# Designing a minibinder, variant by variant

Our target is the plasmid replication, integration and excision activator from Streptosporangiaceae, possibly just one domain of it.

Target sequence: MALQGPIPVTFAMVFPHGCYVVGEVEPVKDFDASAGGRFVQARDKQTGELVWQVAVMDGDPTLKPAQKTVAVKILAPVQPVPPAPMPGLPFTPVEFDGLTVTPYVNAAGRLAYSIKVREMHAPRTTAPTTQTASKAPAGKDAA

Starting binder: RNKRHLRKFKRMLKRKGLSKKQQRKWSSYFDTALKKYPGLTDIEIEGMAHIITEYAYEEAVAQ

Every structure and binding outcome here is a computer prediction rather than a measurement.

## 1. H50N+I52F

We begin in the binder's third helix, where H50 touches target P61 and hydrogen-bonds to K68, while I52 rests on target L89 and F91. With H50N+I52F in place, the binder is predicted to outperform the starting design. It becomes the reference, the best design so far, on which we build.

N50 keeps the P61 contact and hydrogen-bonds to the target's G59 backbone, and F52 additionally reaches target M86. Either the new bond or fuller hydrophobic coverage could explain the gain.

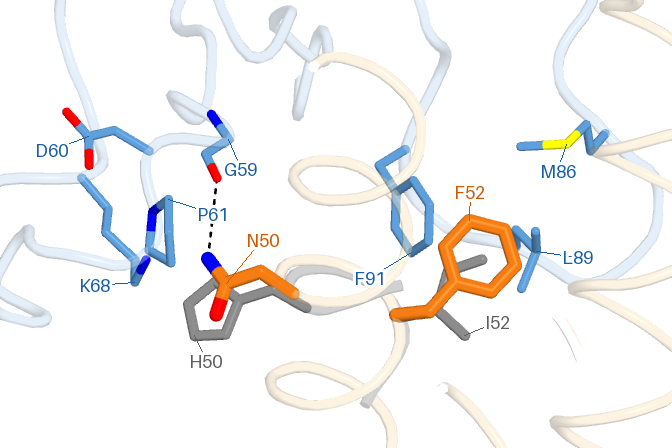
H50N+I52F beside target G59, P61, K68, M86, L89 and F91, with old side chains gray, new ones orange and target residues blue. Each close-up shows one of several predicted models, with close polar atoms joined by dashes; the text follows the consensus of the predictions, so the two can differ.

## 2. Y37N+E44Q

Binder loop residue Y37 lies against target M86, P93 and P123. E44, in helix 3, touches target H17 near the like-charged E95. The model suggests that Y37N+E44Q greatly loosens binding compared with the reference.

No reliable bound arrangement emerges. Losing an aromatic ring against the prolines may outweigh any relief of repulsion.

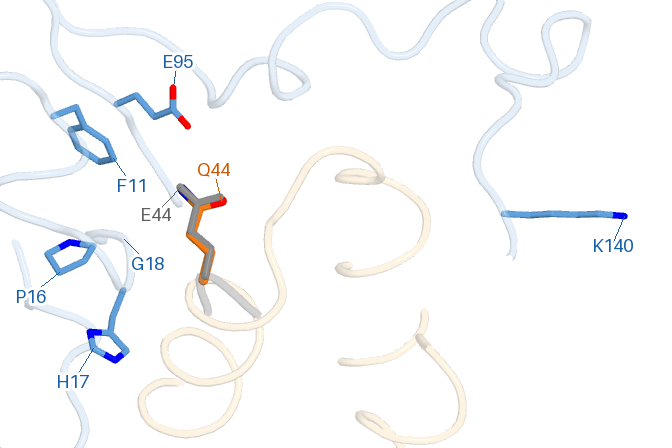
E44Q near target H17 and E95.

## 3. I51E+F52S

In helix 3, I51 sits among target Y20, M57, G59 and F91, while F52 covers target M86, L89 and F91. As a result of I51E+F52S, predicted affinity falls sharply.

The model cannot place this binder with confidence. A charge and a small hydroxyl are probably poor partners for so greasy a surface.

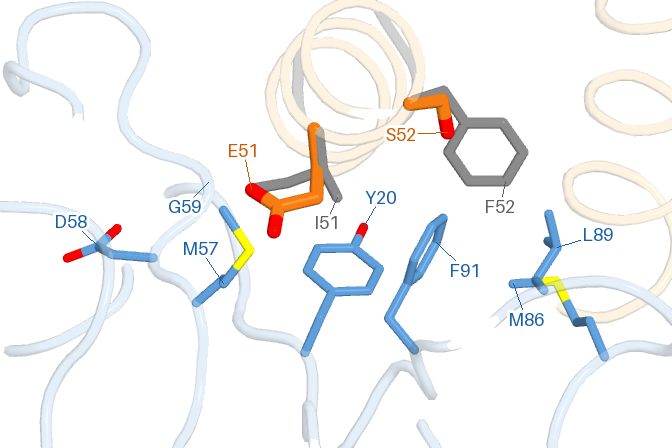
I51E+F52S laid onto the reference pose, near target Y20, M57, L89 and F91.

## 4. Y37W+Y55W

Now two binder tyrosines become tryptophans: Y37, against target M86, P93 and P123, and helix 3's Y55, against target M57, P90 and F91. This variant's computed affinity comes out far behind the reference.

We get no trustworthy complex. Both positions stay aromatic, so perhaps one or both cannot accommodate the larger ring system.

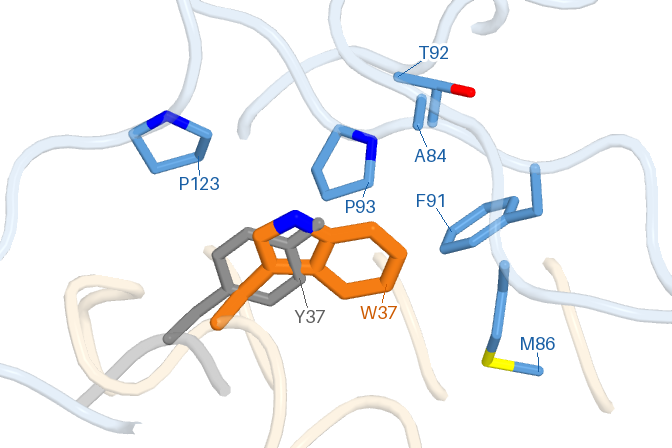
Y37W near target M86, P93 and P123.

## 5. N50Y+E54W

Binder N50 meets the target's G59 backbone and P61, and E54, a helical turn along, touches target K68. With N50Y+E54W in place, the binder is expected to underperform the reference by a wide margin.

Its placement is uncertain. Two bulky rings may crowd this polar edge and sacrifice the backbone hydrogen bond.

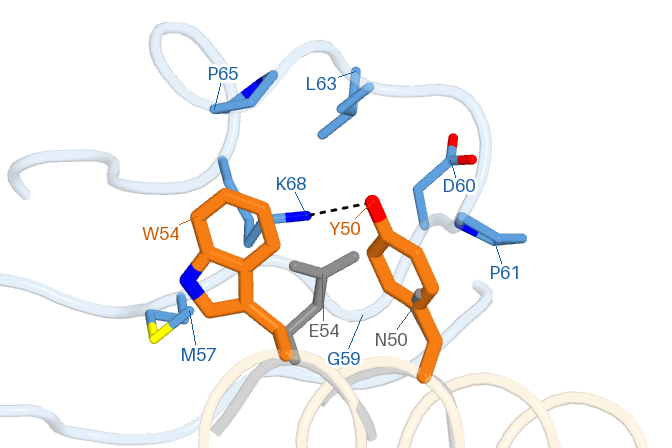
N50Y+E54W near target G59, P61 and K68.

## 6. G39Y+T41W

In the binder's loop, G39 grazes the target from R124 to P128, and T41 just brushes P128. Modeling suggests that G39Y+T41W leaves binding much looser than the reference's.

There are no dependable contacts to inspect. The loop may need glycine's backbone freedom, or lack room for large rings.

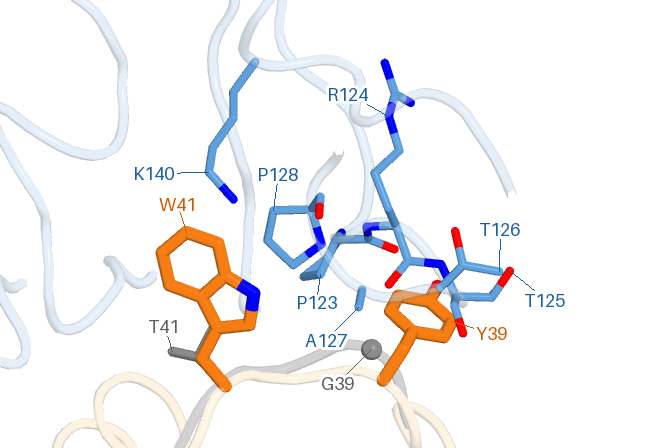
G39Y+T41W laid onto the reference pose, alongside target P123 through P128.

## 7. I43T+Y55F

Back in helix 3, I43 touches target H17, and Y55 lies on target M57, P90 and F91. As a result of I43T+Y55F, predicted affinity increases, and both mutations enter the reference.

The new residues keep the same partners, so contacts alone don't explain this. Threonine may suit the polar histidine, or phenylalanine may spare a hydroxyl from nonpolar surroundings.

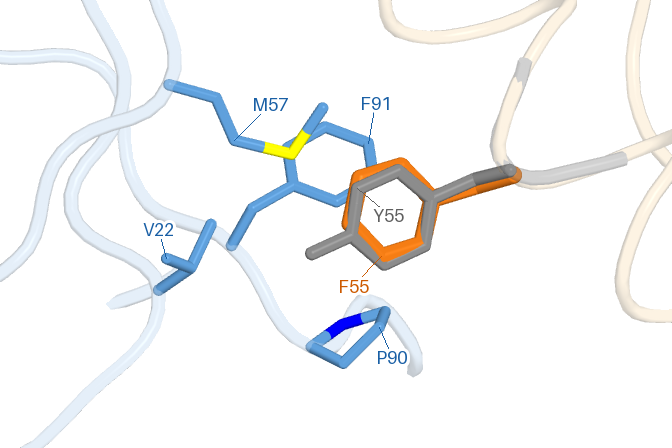
Y55F near target M57, P90 and F91.

## 8. Y29L+T43I

Y29, in the binder's second helix, leans on target L89, and binder T43 touches target H17. The modeled affinity of Y29L+T43I comes out behind the reference.

Both contacts survive, but target M86 now meets binder T32, A33 and K36 instead of F52. That repacking could be the cost, as could losing threonine's hydroxyl.

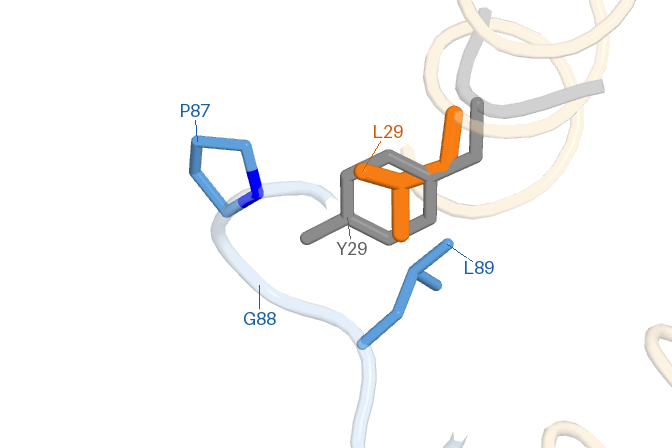
Y29L beside target P87, G88 and L89.

## 9. G39P+I51H

Binder G39 skims target R124 through A127, while I51 nestles among target Y20, M57, G59 and F91. With G39P+I51H in place, the binder is predicted to do far worse than the reference.

No convincing complex forms in the model. As with glutamate, a polar residue at 51 probably suits this site poorly, though proline could also distort the loop.

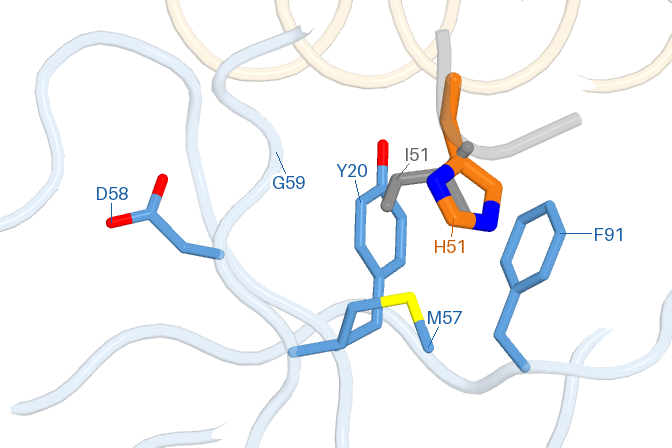
I51H among target Y20, M57, G59 and F91.

## 10. T43I+F52I

Here we restore two starting residues in helix 3, replacing T43, on target H17, and F52, on target M86, L89 and F91. The modeled complex suggests that T43I+F52I greatly loosens binding relative to the reference.

I43 keeps its partner, but I52 falls short of M86. Binder N50 loses its bond to target G59, while binder M48 gains a backbone hydrogen bond to target Y20. The helix may be seated less favorably.

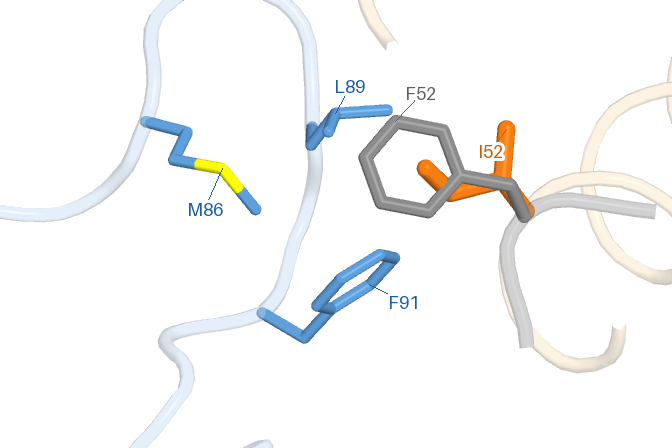
F52I near target M86, L89 and F91.

## 11. G47S+E54A

On the same binder helix, G47 lightly contacts target H17, Y20 and G59, and E54 forms a salt bridge with target K68. As a result of G47S+E54A, expected affinity drops steeply from the reference.

The bound geometry is unresolved. Alanine cannot make the salt bridge, and serine may intrude where the helix approaches the target.

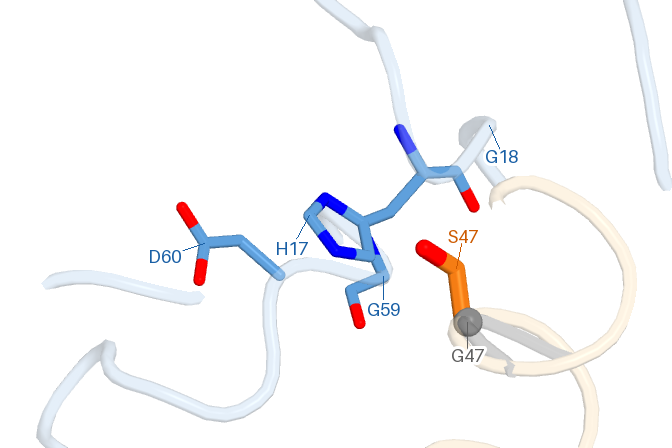
G47S laid onto the reference pose, near target H17 and G59.

## 12. W26F+G47A

W26, in helix 2, rests on target L89 and F91, while G47 grazes target H17, Y20 and G59. Set against the reference, the predicted affinity of W26F+G47A comes out far behind.

Again we have no credible placement. Two losses involving G47 hint that even a methyl group is too much there, although the smaller ring at 26 could contribute.

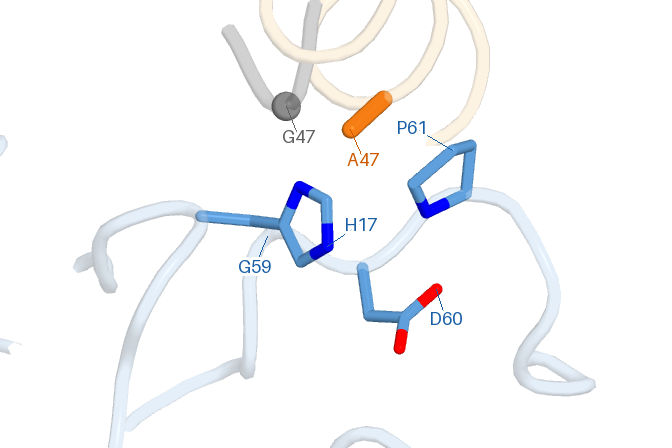
G47A near target H17, G59, D60 and P61.

## 13. G39S+L40E

Returning to the binder's loop, G39 brushes target R124 through A127, and L40 only just reaches target P123. With G39S+L40E in place, the binder is predicted to underperform the reference severely.

S39 hydrogen-bonds to the target's T126 backbone, and binder A33 and M48 gain interactions with target M86 and Y20, respectively. But E40 sits near target E95, and repulsion plausibly outweighs those additions.

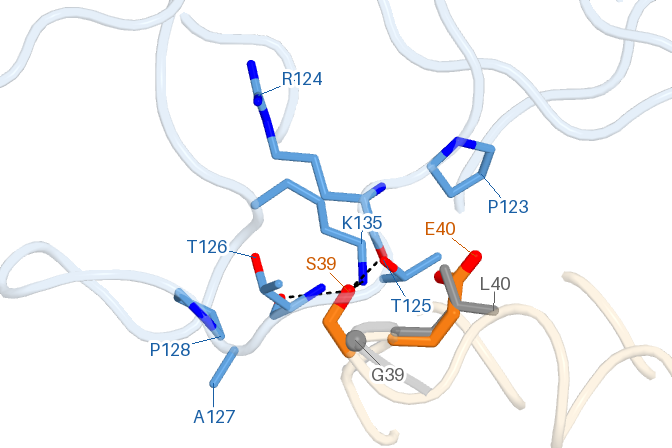
G39S+L40E alongside target P123 through P128.

## 14. G39W+T43Q

Again we mutate binder G39, with its faint contact to target R124 through A127, now together with T43, on target H17. The modeled complex suggests that G39W+T43Q loosens binding versus the reference.

W39 lies against target P123 and R124 and hydrogen-bonds to their backbones, and Q43 touches target P16 as well as H17. However, binder P38 leaves target T125. The extra contacts may not repay disturbing the loop or replacing threonine.

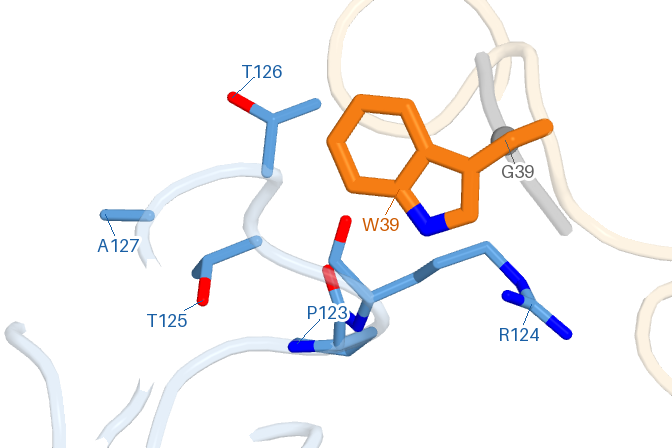
G39W alongside target P123 through A127.

## 15. W26F+E54D

Both binder side chains shrink here: W26, on target L89 and F91, and E54, which touches and salt-bridges target K68. As a result of W26F+E54D, computed affinity increases, and this becomes the reference.

D54 keeps the salt bridge, F26 only grazes L89, and binder F55 trades target M57 for L89. A shorter acid may hold lysine with less loss of flexibility, or the smaller ring may ease packing. Since W26F is tolerated here, G47A looks the likelier culprit in variant 12.

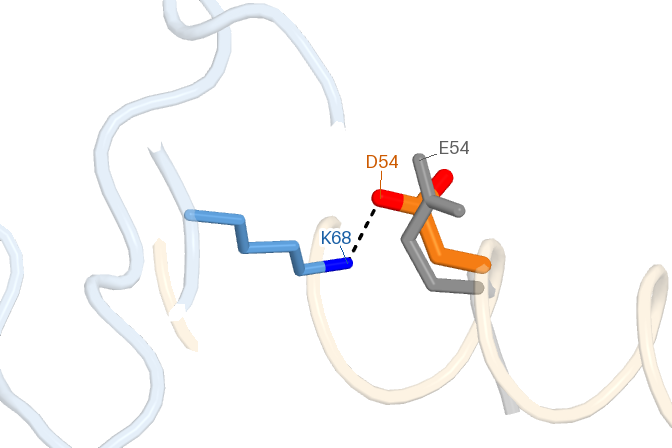
E54D beside target K68.

## 16. E44Q+G47A

In helix 3, E44 touches target H17 close to the negative E95, and G47 skims target H17 and G59. The expected affinity of E44Q+G47A comes out far behind the reference.

The model settles on no reliable complex. Crowding at 47 fits what we have seen, but E44Q also appeared in an earlier large loss, so we cannot separate them.

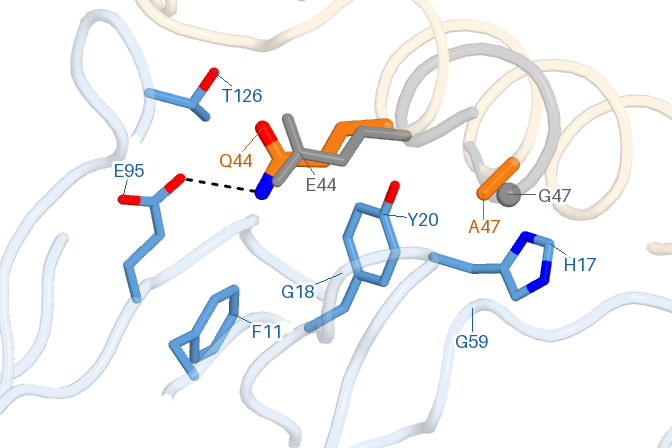
E44Q+G47A near target H17, G59 and E95.

## 17. E44K+F52V

Now we reverse the charge of binder E44, beside target H17 and E95, and shrink F52, which spans target M86, L89 and F91. With E44K+F52V in place, the binder is predicted to underperform the reference.

K44 salt-bridges target E95 and touches F11, but V52 retains only target L89. Lost hydrophobic coverage may outweigh the new charge pair.

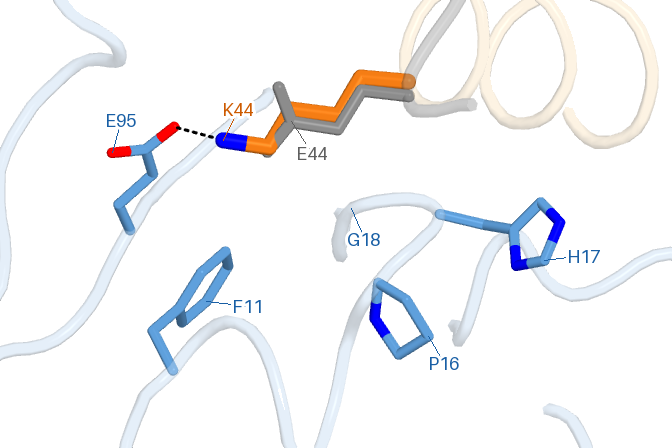
E44K near target F11, H17 and E95.

## What the predictions favor

The best design overall is variant 15, which carries H50N+I52F, I43T+Y55F and W26F+E54D. It is predicted to bind far better than the starting design, with a confidently modeled interface.

Final binder: RNKRHLRKFKRMLKRKGLSKKQQRKFSSYFDTALKKYPGLTDTEIEGMANIFTDFAYEEAVAQ

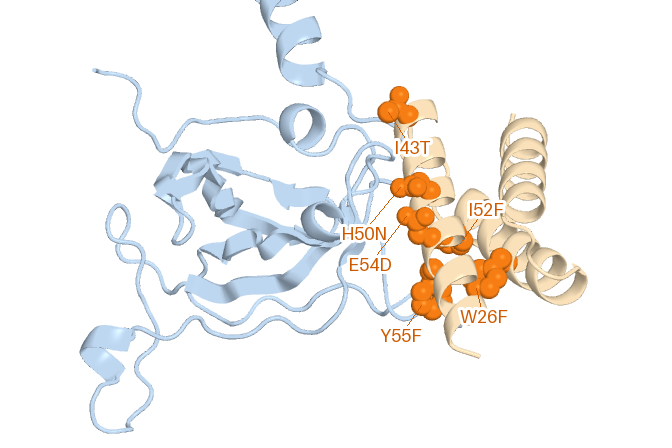
The final complex, with the target pale blue, the binder pale orange and side chains that differ from the start as orange spheres.

So what does this target want? Our mutations came in pairs, so each preference is an inference. The predictions favor a hydrophobic face on binder helix 3: isoleucine at 51 against target Y20, M57 and F91, and phenylalanines at 52 and 55 covering target M86, L89, P90 and F91.

Around that face, they favor compact polar binder residues: T43 beside target H17, N50 bonding to the target's G59 backbone, and D54 pairing with target K68. Binder Y29 adds a ring against target G88 and L89, and Y37 another against target P93 and P123.

The predictions also favor keeping glycine at binder positions 39 and 47, however little it seems to touch. They disfavor polar residues at 51, smaller ones at 52, an acid at 40, and extra aromatic bulk in the binder's loop or at 50, 54 and 55.